Interviewer: The target is an antitoxin of the HicB family, part of a toxin-antitoxin system from Phascolarctobacterium, and the binder is a nanobody.

The target sequence is MYKNYLDNYIFPAIIEKNEKNYNIYFPDLPGCVASGEDIQQAVNQAKGALELHLWGMEQDDEVIPVPEYRDMHIAANETICFIDVNMFGIRAKMDNRSVKKTLSIPWYLNELAEKKKINFSQLLQRALRAQLGL

The starting nanobody is EVQLVESGGGLVQPGGSLRLSCAASGFNIRRVYVGWFRQAPGQEREFVAWINSAIGRTYYSDSAKGRFTISRDNAKNTVYLQMNSLKPEDTGVYFCAKANRYRRGPDAVDSWGQGTQVTVSS

Co-folded model of the target and the binder:
Amino acid sequence: MYKNYLDNYIFPAIIEKNEKNYNIYFPDLPGCVASGEDIQQAVNQAKGALELHLWGMEQDDEVIPVPEYRDMHIAANETICFIDVNMFGIRAKMDNRSVKKTLSIPWYLNELAEKKKINFSQLLQRALRAQLGL
Amino acid sequence: EVQLVESGGGLVQPGGSLRLSCAASGFNIRRVYVGWFRQAPGQEREFVAWINSAIGRTYYSDSAKGRFTISRDNAKNTVYLQMNSLKPEDTGVYFCAKANRYRRGPDAVDSWGQGTQVTVSS
């Protein structure tokens, strides 16, 4: 009964071991799937898939289900894992809006940066992404 | 190759019942939505039902609630629509559909079956 989107989600995923690879799907989120040659790659792909799938649901005003852990049935070649995502990164990455910030910096840094024709906006964006783990 | 093959359509009298089947191949029904749409002549395809086969959760249109039941058999990779208390308004071609997200419009559908005719007439 969610009426608001969350900033953080945790969903159970089912890892299916095949002869040559691993497939992952989220039982509560049909269509959200990933694969990999090993478990680490498959789980990394699944984290990205979960982020994108949930973001897409938000953009389309879809209701995000509460996970139904109790009703899962898994086969002998399947394992359950729990994958978490934080939604701030993908929402920001997909938002094309720009905002203006007025800042003060030491005069000498400004003069040197201007002589080197540094793009302040791009430099600030890279620094912010690094600090935020994006 | 993704395929959805419907069967079970036919002619019935009002108040009668039919059971439609959708045999899926090329994908696992546990990983997507599988469901039914219907189309009356001259009209757009109309949502009837979805099932999340992994957990058994079902979704119905207002016209289907209480009369129709969607179900699945994961071992056979098959989805069913049990239609009871059929009315002339239920007449149309019933299409099996596959989608990656729950939405009621036909534009959300990734793949369609060829359809099976259901006719309800007195």
């Amino acid at each position: 009964m969610y009426k608001n989107y969350l900033d953080n989600y945790i969903f159970p995923a089912i890892i299916e071991k095949n002869e040559k690879n691993y497939n992952i799907y989220f039982p509560d989120l049909p269509g959200c799937v990933a694969s990999g040659e090993d478990i680490q790659q498959a789980v990394n792909q699944a984290k990205g898939a979960l982020e994108l799938h949930l973001w897409g649901m938000e953009q389309d005003d879809e209701v995000i289900p509460v996970p139904e852990y109790r009703d899962m049935h898994i086969a002998a070649n399947e394992t359950i894992c729990f994958i978490d995502v934080n939604m701030f990164g993908i929402r920001a990455k997909m938002d094309n809006r720009s905002v203006k910030k007025t800042l003060s910096i030491p005069w000498y840094l400004n003069e040197l940066a201007e002589k080197k024709k540094i793009n302040f906006s791009q430099l600030l964006q890279r620094a912010l992404r690094a600090q935020l783990g994006l | 190759e993704v395929q959805l093959v419907e069967s079970g359509g036919g002619l019935v009298q009002p108040g009668g019942s039919l059971r439609l089947s959708c045999a899926a191949s090329g994908f696992n029904i546990r990983r997507v939505y599988v469901g039914w749409f219907r189309q009356a002549p001259g009209q757009e395809r109309e949502f009837v039902a979805w099932i999340n086969s992994a957990i058994g959760r079902t979704y119905y249109s207002d016209s289907a609630k209480g009369r129709f039941t969607i179900s699945r058999d994961n071992a056979k990779n098959t989805v069913y629509l049990q239609m009871n208390s059929l009315k002339p308004e239920d007449t149309g071609v019933y299409f099996c559909a596959k989608a990656n997200r729950y939405r009621r419009g036909p534009d959300a559908v990734d793949s369609w079956g060829q359809g099976t005719q259901v006719t309800v007439s007195s």

Where does the nanobody sit?

Designer: The structures are all predictions, and every effect on binding is computed from them rather than measured. Numbering runs sequentially along each chain, not by an antibody scheme.

The site spans target strand residues E16, Y25, V33 and E78, a loop from P27 to G31, a helix carrying M57 and D60, and a further loop with E62 and E68. The binder's R30 and R31, in CDR1, face the strands. Its CDR2 lies against the target's P27 and P30, and its CDR3 residues R101 and R103 form salt bridges with the target's D60 and E62.

Interviewer: What happens with I55Y in CDR2 and R101I in CDR3?

Designer: This mutant is predicted to weaken binding greatly, so the starting design remains the current lead. Binder I55 rests on target P27, while R101 lies along the target's helix and pairs with D60 and E62. Isoleucine cannot form those salt bridges, but the mutant has no reliable pose, and either mutation could be responsible.

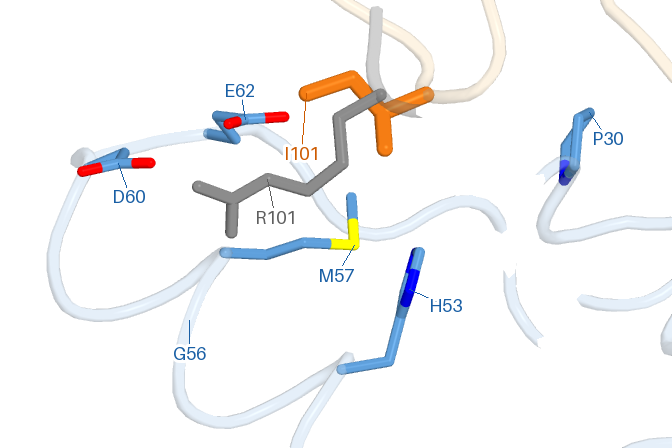
R101I is shown with the old side chain in gray, the new one in orange, and target residues including M57, D60 and E62 in blue. Each close-up shows one of several predicted models, with close polar atoms joined by dashes; some don't hold up in repeat predictions, and the text doesn't count them.

Interviewer: And I55R with N100T, in CDR3?

Designer: The pair is predicted to strengthen binding and gives a new current lead. R55 keeps the contact with target P27, adds a salt bridge to D28, lies against E68 and hydrogen-bonds to the backbone of E68 and R70. The binder's R57 also switches its salt bridge from target E68 to D28. T100 touches target G31 just as asparagine does. A long, positive side chain seems to suit this acidic patch, though the mutations are not tested separately.

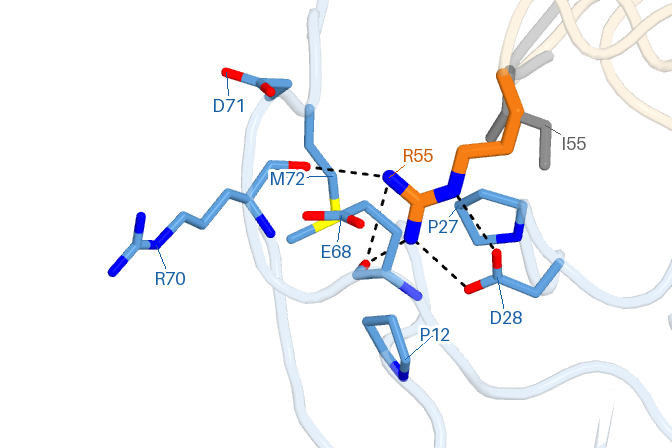
I55R is shown with target P27, D28, E68 and R70.

Interviewer: What about R30K in CDR1 and N52I in CDR2?

Designer: Predicted binding weakens sharply, and both are dropped. Binder R30 pairs with target E78 and both packs against and hydrogen-bonds to Y25. N52 hydrogen-bonds to the backbone of target P27 and touches P30. Lysine keeps the charge without arginine's flat, hydrogen-bonding end, and isoleucine has no polar side chain. Either loss could matter, but there is no dependable pose to check.

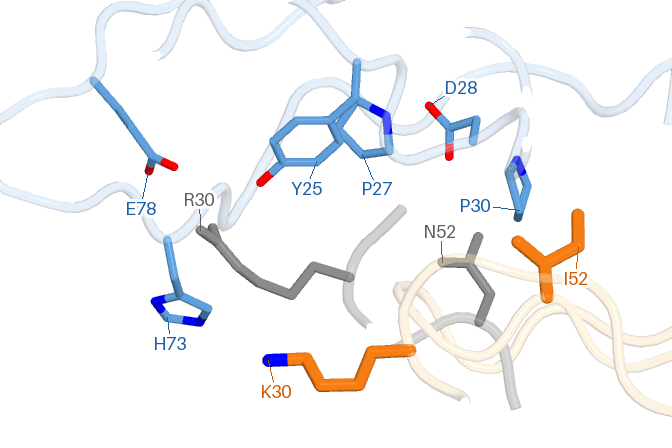
N52I and R30K appear with target Y25, P27, P30 and E78.

Interviewer: How do R31Y and Y33W, both in CDR1, fare?

Designer: They are predicted to strengthen binding, and the current lead takes on both. Y31 trades arginine's salt bridge with target E16 for a hydrogen bond, packs against V33 as well as Y25, and keeps the backbone hydrogen bond to the target's G31. The binder's R30 picks up a salt bridge to E16, so that acid still has a partner. W33 rests on target P30 as tyrosine does. More aromatic surface against these residues may explain the gain, which belongs to the pair.

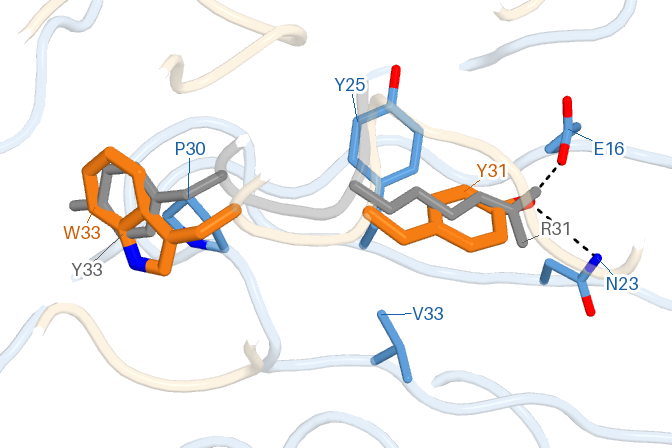
R31Y and Y33W are drawn with target E16, Y25, P30 and V33.

Interviewer: What do R101Y and R103S do in CDR3?

Designer: They greatly weaken predicted binding and are not kept. In the current lead, both arginines pair with target D60 and E62. The mutant cannot be placed with confidence, plausibly because neither tyrosine nor serine offers those acids a positive charge.

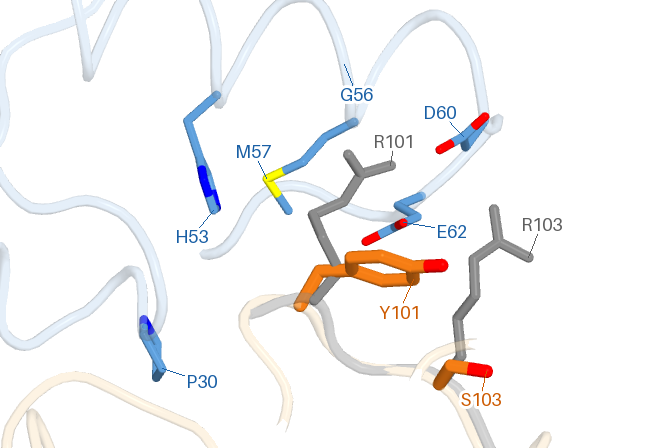
R101Y and R103S are laid onto the earlier design's pose, beside target M57, D60 and E62.

Interviewer: And Y31P together with R101I?

Designer: A large loss of binding is predicted, so the current lead stands. Proline lacks a backbone NH and could disturb the binder's backbone pairing with target G31, besides removing the aromatic ring from Y25 and V33. Isoleucine removes a charge facing target D60 and E62. Without a trustworthy pose, both explanations are inferences.

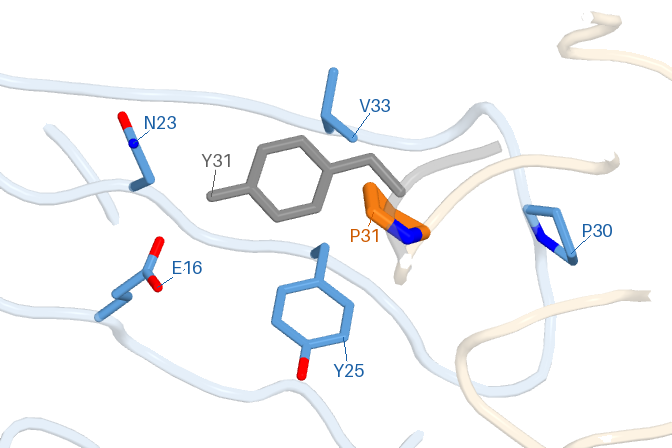
Y31P is overlaid on the earlier design's pose, near target E16, Y25 and V33.

Interviewer: What comes of W33Y and R55S?

Designer: This mutant is predicted to weaken binding substantially and is set aside. Y33 still rests on target P30, but S55 only grazes P27 and loses the links to D28 and E68. Binder R57 swings from target D28 back to E68, and binder R101 loses its hydrogen bond to the backbone of target G56. The contacts point toward serine being too short, although the smaller ring at position 33 may contribute.

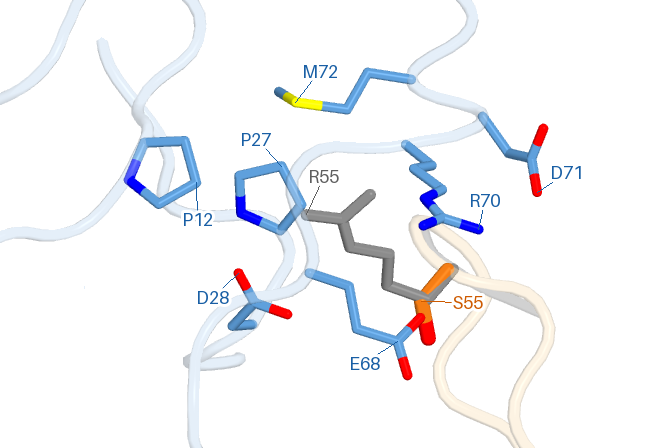
R55S is shown among target P27, D28, E68 and R70.

Interviewer: How about R30G with R101Y?

Designer: Modelled binding is far weaker, and neither stays. Glycine removes the side chain that reaches target E16, Y25 and E78, and tyrosine cannot replace the salt bridges to target D60 and E62. No clear pose emerges, perhaps because separate acidic patches lose a partner at once.

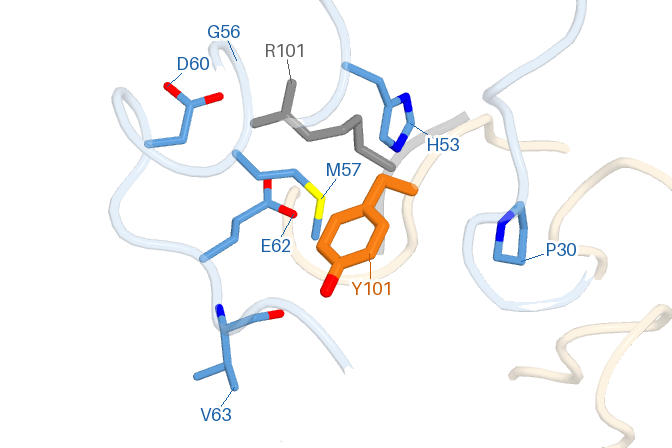
R101Y is placed on the earlier design's pose, with target G56, M57, D60 and E62.

Interviewer: What is the result for Y31F and R103Y?

Designer: They are predicted to weaken binding severely, leaving the current lead in place. Phenylalanine keeps the ring but lacks the hydroxyl for hydrogen bonding to target E16, while tyrosine at 103 gives up the charge facing target D60 and E62. The mutant's placement is uncertain, so this does not tell us what the hydroxyl alone is worth.

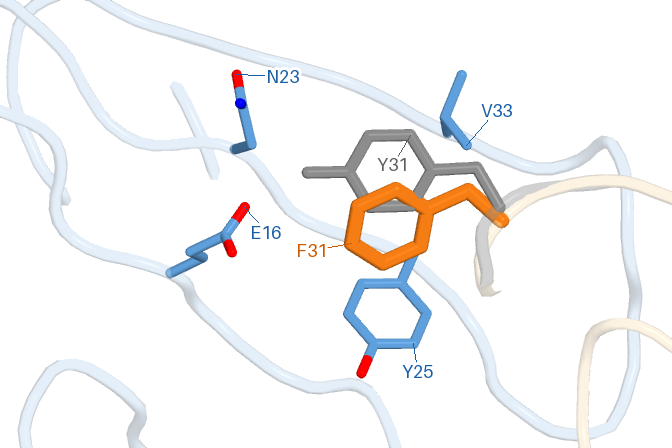
Y31F is laid onto the earlier design's pose, beside target E16, N23, Y25 and V33.

Interviewer: And N52Q with R55M, both in CDR2?

Designer: Computed binding falls steeply, and the pair is discarded. Glutamine's extra carbon may misplace the amide that bonds to the backbone of target P27. Methionine is long, but cannot reproduce arginine's salt bridge to target D28 or its hydrogen bond to E68. No convincing pose is available to confirm either idea.

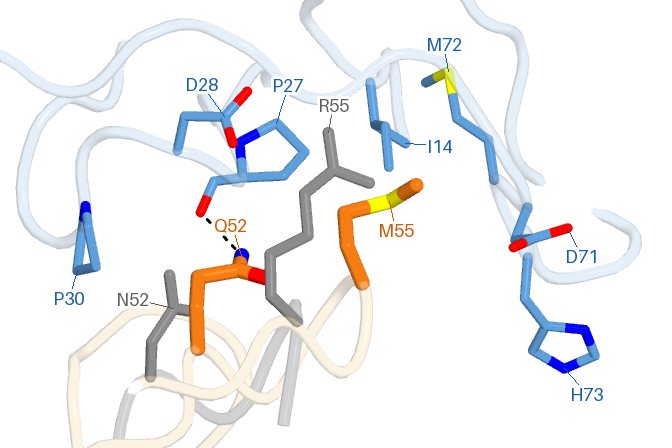
R55M and N52Q appear with target P27, D28 and P30.

Interviewer: What happens with Y31V and R103S?

Designer: The prediction is much weaker binding, so neither carries forward. V31 keeps the backbone bond to target G31 and the contact with Y25, but loses E16 and V33. S103 makes no lasting contact with the target. Binder R30 also loses its salt bridge to target E16 and its packing against Y25, which suggests that a mutation can cost a neighbour its contacts too.

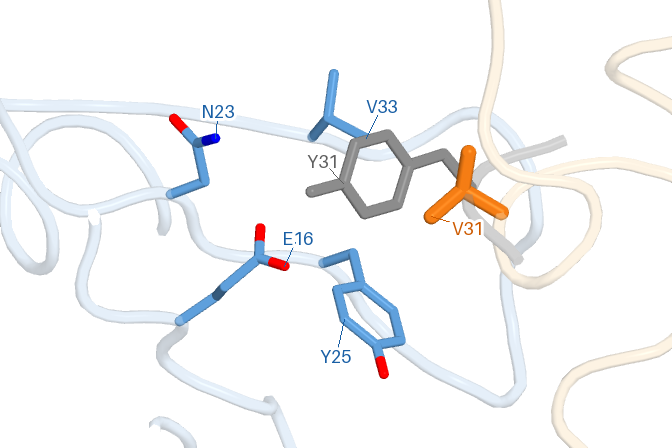
Y31V is drawn with target E16, N23, Y25 and V33.

Interviewer: How does the mutant with R30V and R55H do?

Designer: It is predicted to weaken binding greatly and is not adopted. Valine cannot make R30's polar contacts with target E16, Y25 and E78. Histidine is shorter than arginine and mostly neutral, so it is probably a poorer partner for target D28. The pose is too uncertain to describe new contacts.

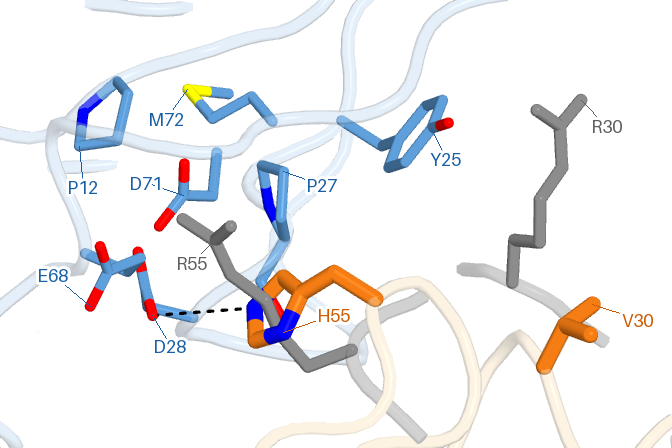
R55H and R30V are shown with target Y25, P27, D28 and E68.

Interviewer: What about N28V and V32Y in CDR1?

Designer: Predicted binding is essentially unchanged, and the current lead stays. Binder N28 only brushes target E16, and valine there has no consistent contact. Binder V32 skims target P30 and G31, whereas tyrosine settles against G31. That closer contact brings no evident net benefit in this pair.

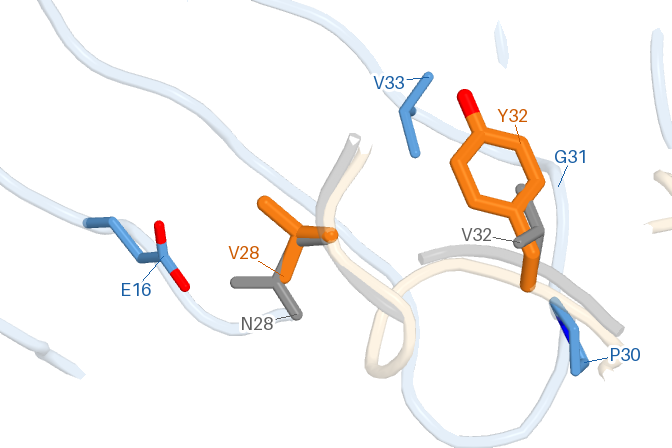
V32Y and N28V appear with target E16, P30, G31 and V33.

Interviewer: And T100R with R103G in CDR3?

Designer: Binding is expected to weaken considerably, so both are dropped. T100 sits against target G31, where arginine may be too bulky, and glycine at 103 removes the salt bridges to target D60 and E62. There is no reliable pose, but net charge is unchanged, which suggests that overall charge alone is not enough.

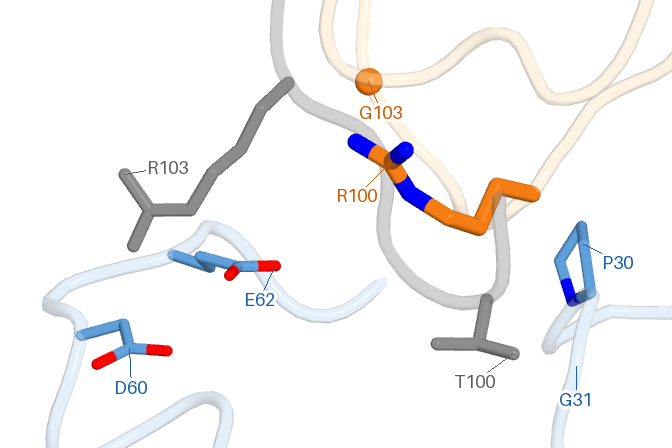
T100R and R103G are drawn with target P30, G31, D60 and E62.

Interviewer: What do Y102H and R104P do in that same loop?

Designer: They are predicted to strengthen binding, and this mutant becomes the current lead. Y102 only grazes target E62, and H102, R104 and P104 make no persistent target contact, so the contacts do not explain the gain. Proline might steady the loop carrying the binder's R101 and R103, but that is conjecture.

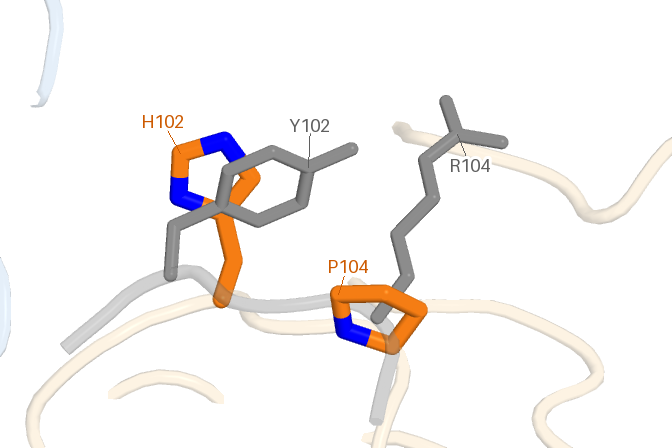
Y102H and R104P are shown with no target residue close enough to be drawn.

Interviewer: How about R55H with R101W?

Designer: Together they weaken predicted binding by a wide margin and are rejected. R55 ties into target D28, E68 and R70, while R101 lies against target M57 and pairs with D60 and E62. The new rings offer packing surface but probably cannot replace the charged contacts, and the mutant finds no dependable pose.

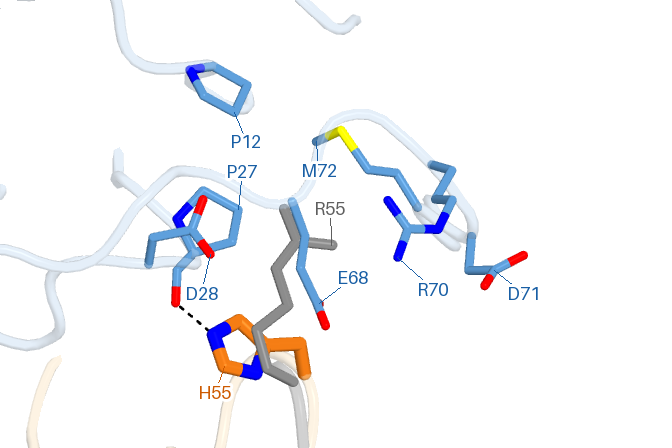
R55H appears with target P27, D28, E68 and R70.

Interviewer: And R55I with T100N?

Designer: Restoring these starting residues is predicted to weaken binding greatly, so the current lead holds. I55 retains only the packing on target P27, losing D28, E68 and R70, while N100 touches target G31 as threonine does. This agrees with the forward change and points to R55, though again both positions change together.

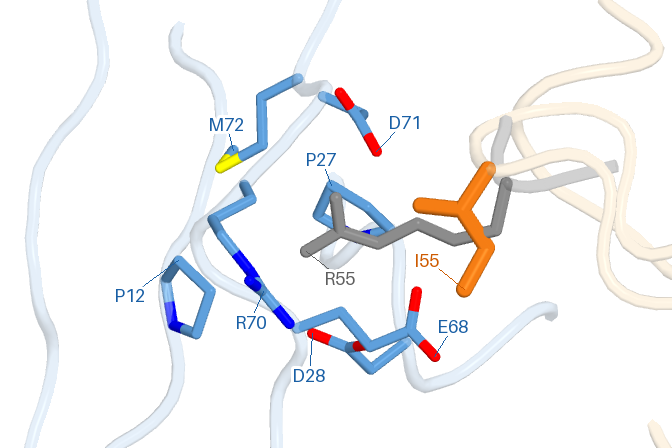
R55I is shown with target P27, D28, E68 and R70.

Interviewer: Which design comes out best overall?

Designer: The one carrying R31Y, Y33W, I55R, N100T, Y102H and R104P. It is predicted to bind far more strongly than the starting nanobody, with moderate confidence in the modelled interface.

Its sequence is EVQLVESGGGLVQPGGSLRLSCAASGFNIRYVWVGWFRQAPGQEREFVAWINSARGRTYYSDSAKGRFTISRDNAKNTVYLQMNSLKPEDTGVYFCAKATRHRPGPDAVDSWGQGTQVTVSS

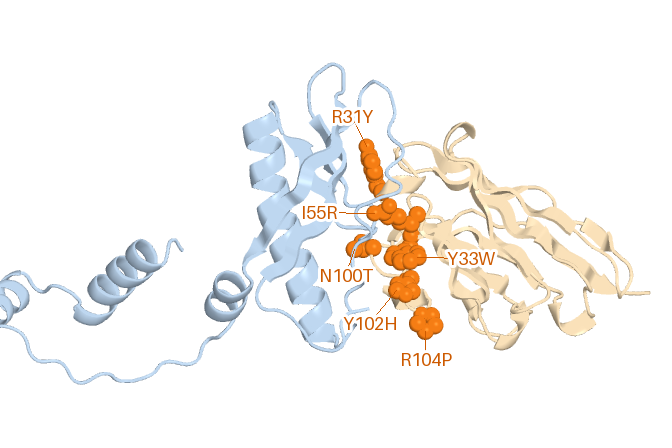
The whole final complex is shown with the target in pale blue, the binder in pale orange, and side chains that differ from the start as orange spheres.

Interviewer: What does this target want from a binder?

Designer: The predictions favor arginines placed against its acidic patches: binder R30 at target E16 and E78, binder R55 and R57 at target D28, and binder R101 and R103 at the patch formed by target D60 and E62. R55 also has the reach to hydrogen-bond to the target backbone at E68 and R70.

Between those charges, they favor close packing and backbone hydrogen bonds. That means a tyrosine at binder position 31 against target E16, Y25 and V33, a tryptophan at 33 on target P30, an asparagine at 52 for the backbone of target P27, and a compact threonine at 100 beside target G31. Histidine at 102 and proline at 104 are favored together, for no reason visible in the contacts.

They argue against replacing the binder's R30, R55, R101 or R103, or disturbing Y31 or N52, even with similar residues. Every mutant that does so is predicted to bind much more weakly, although the mutations come in pairs and the cost of each alone remains an inference.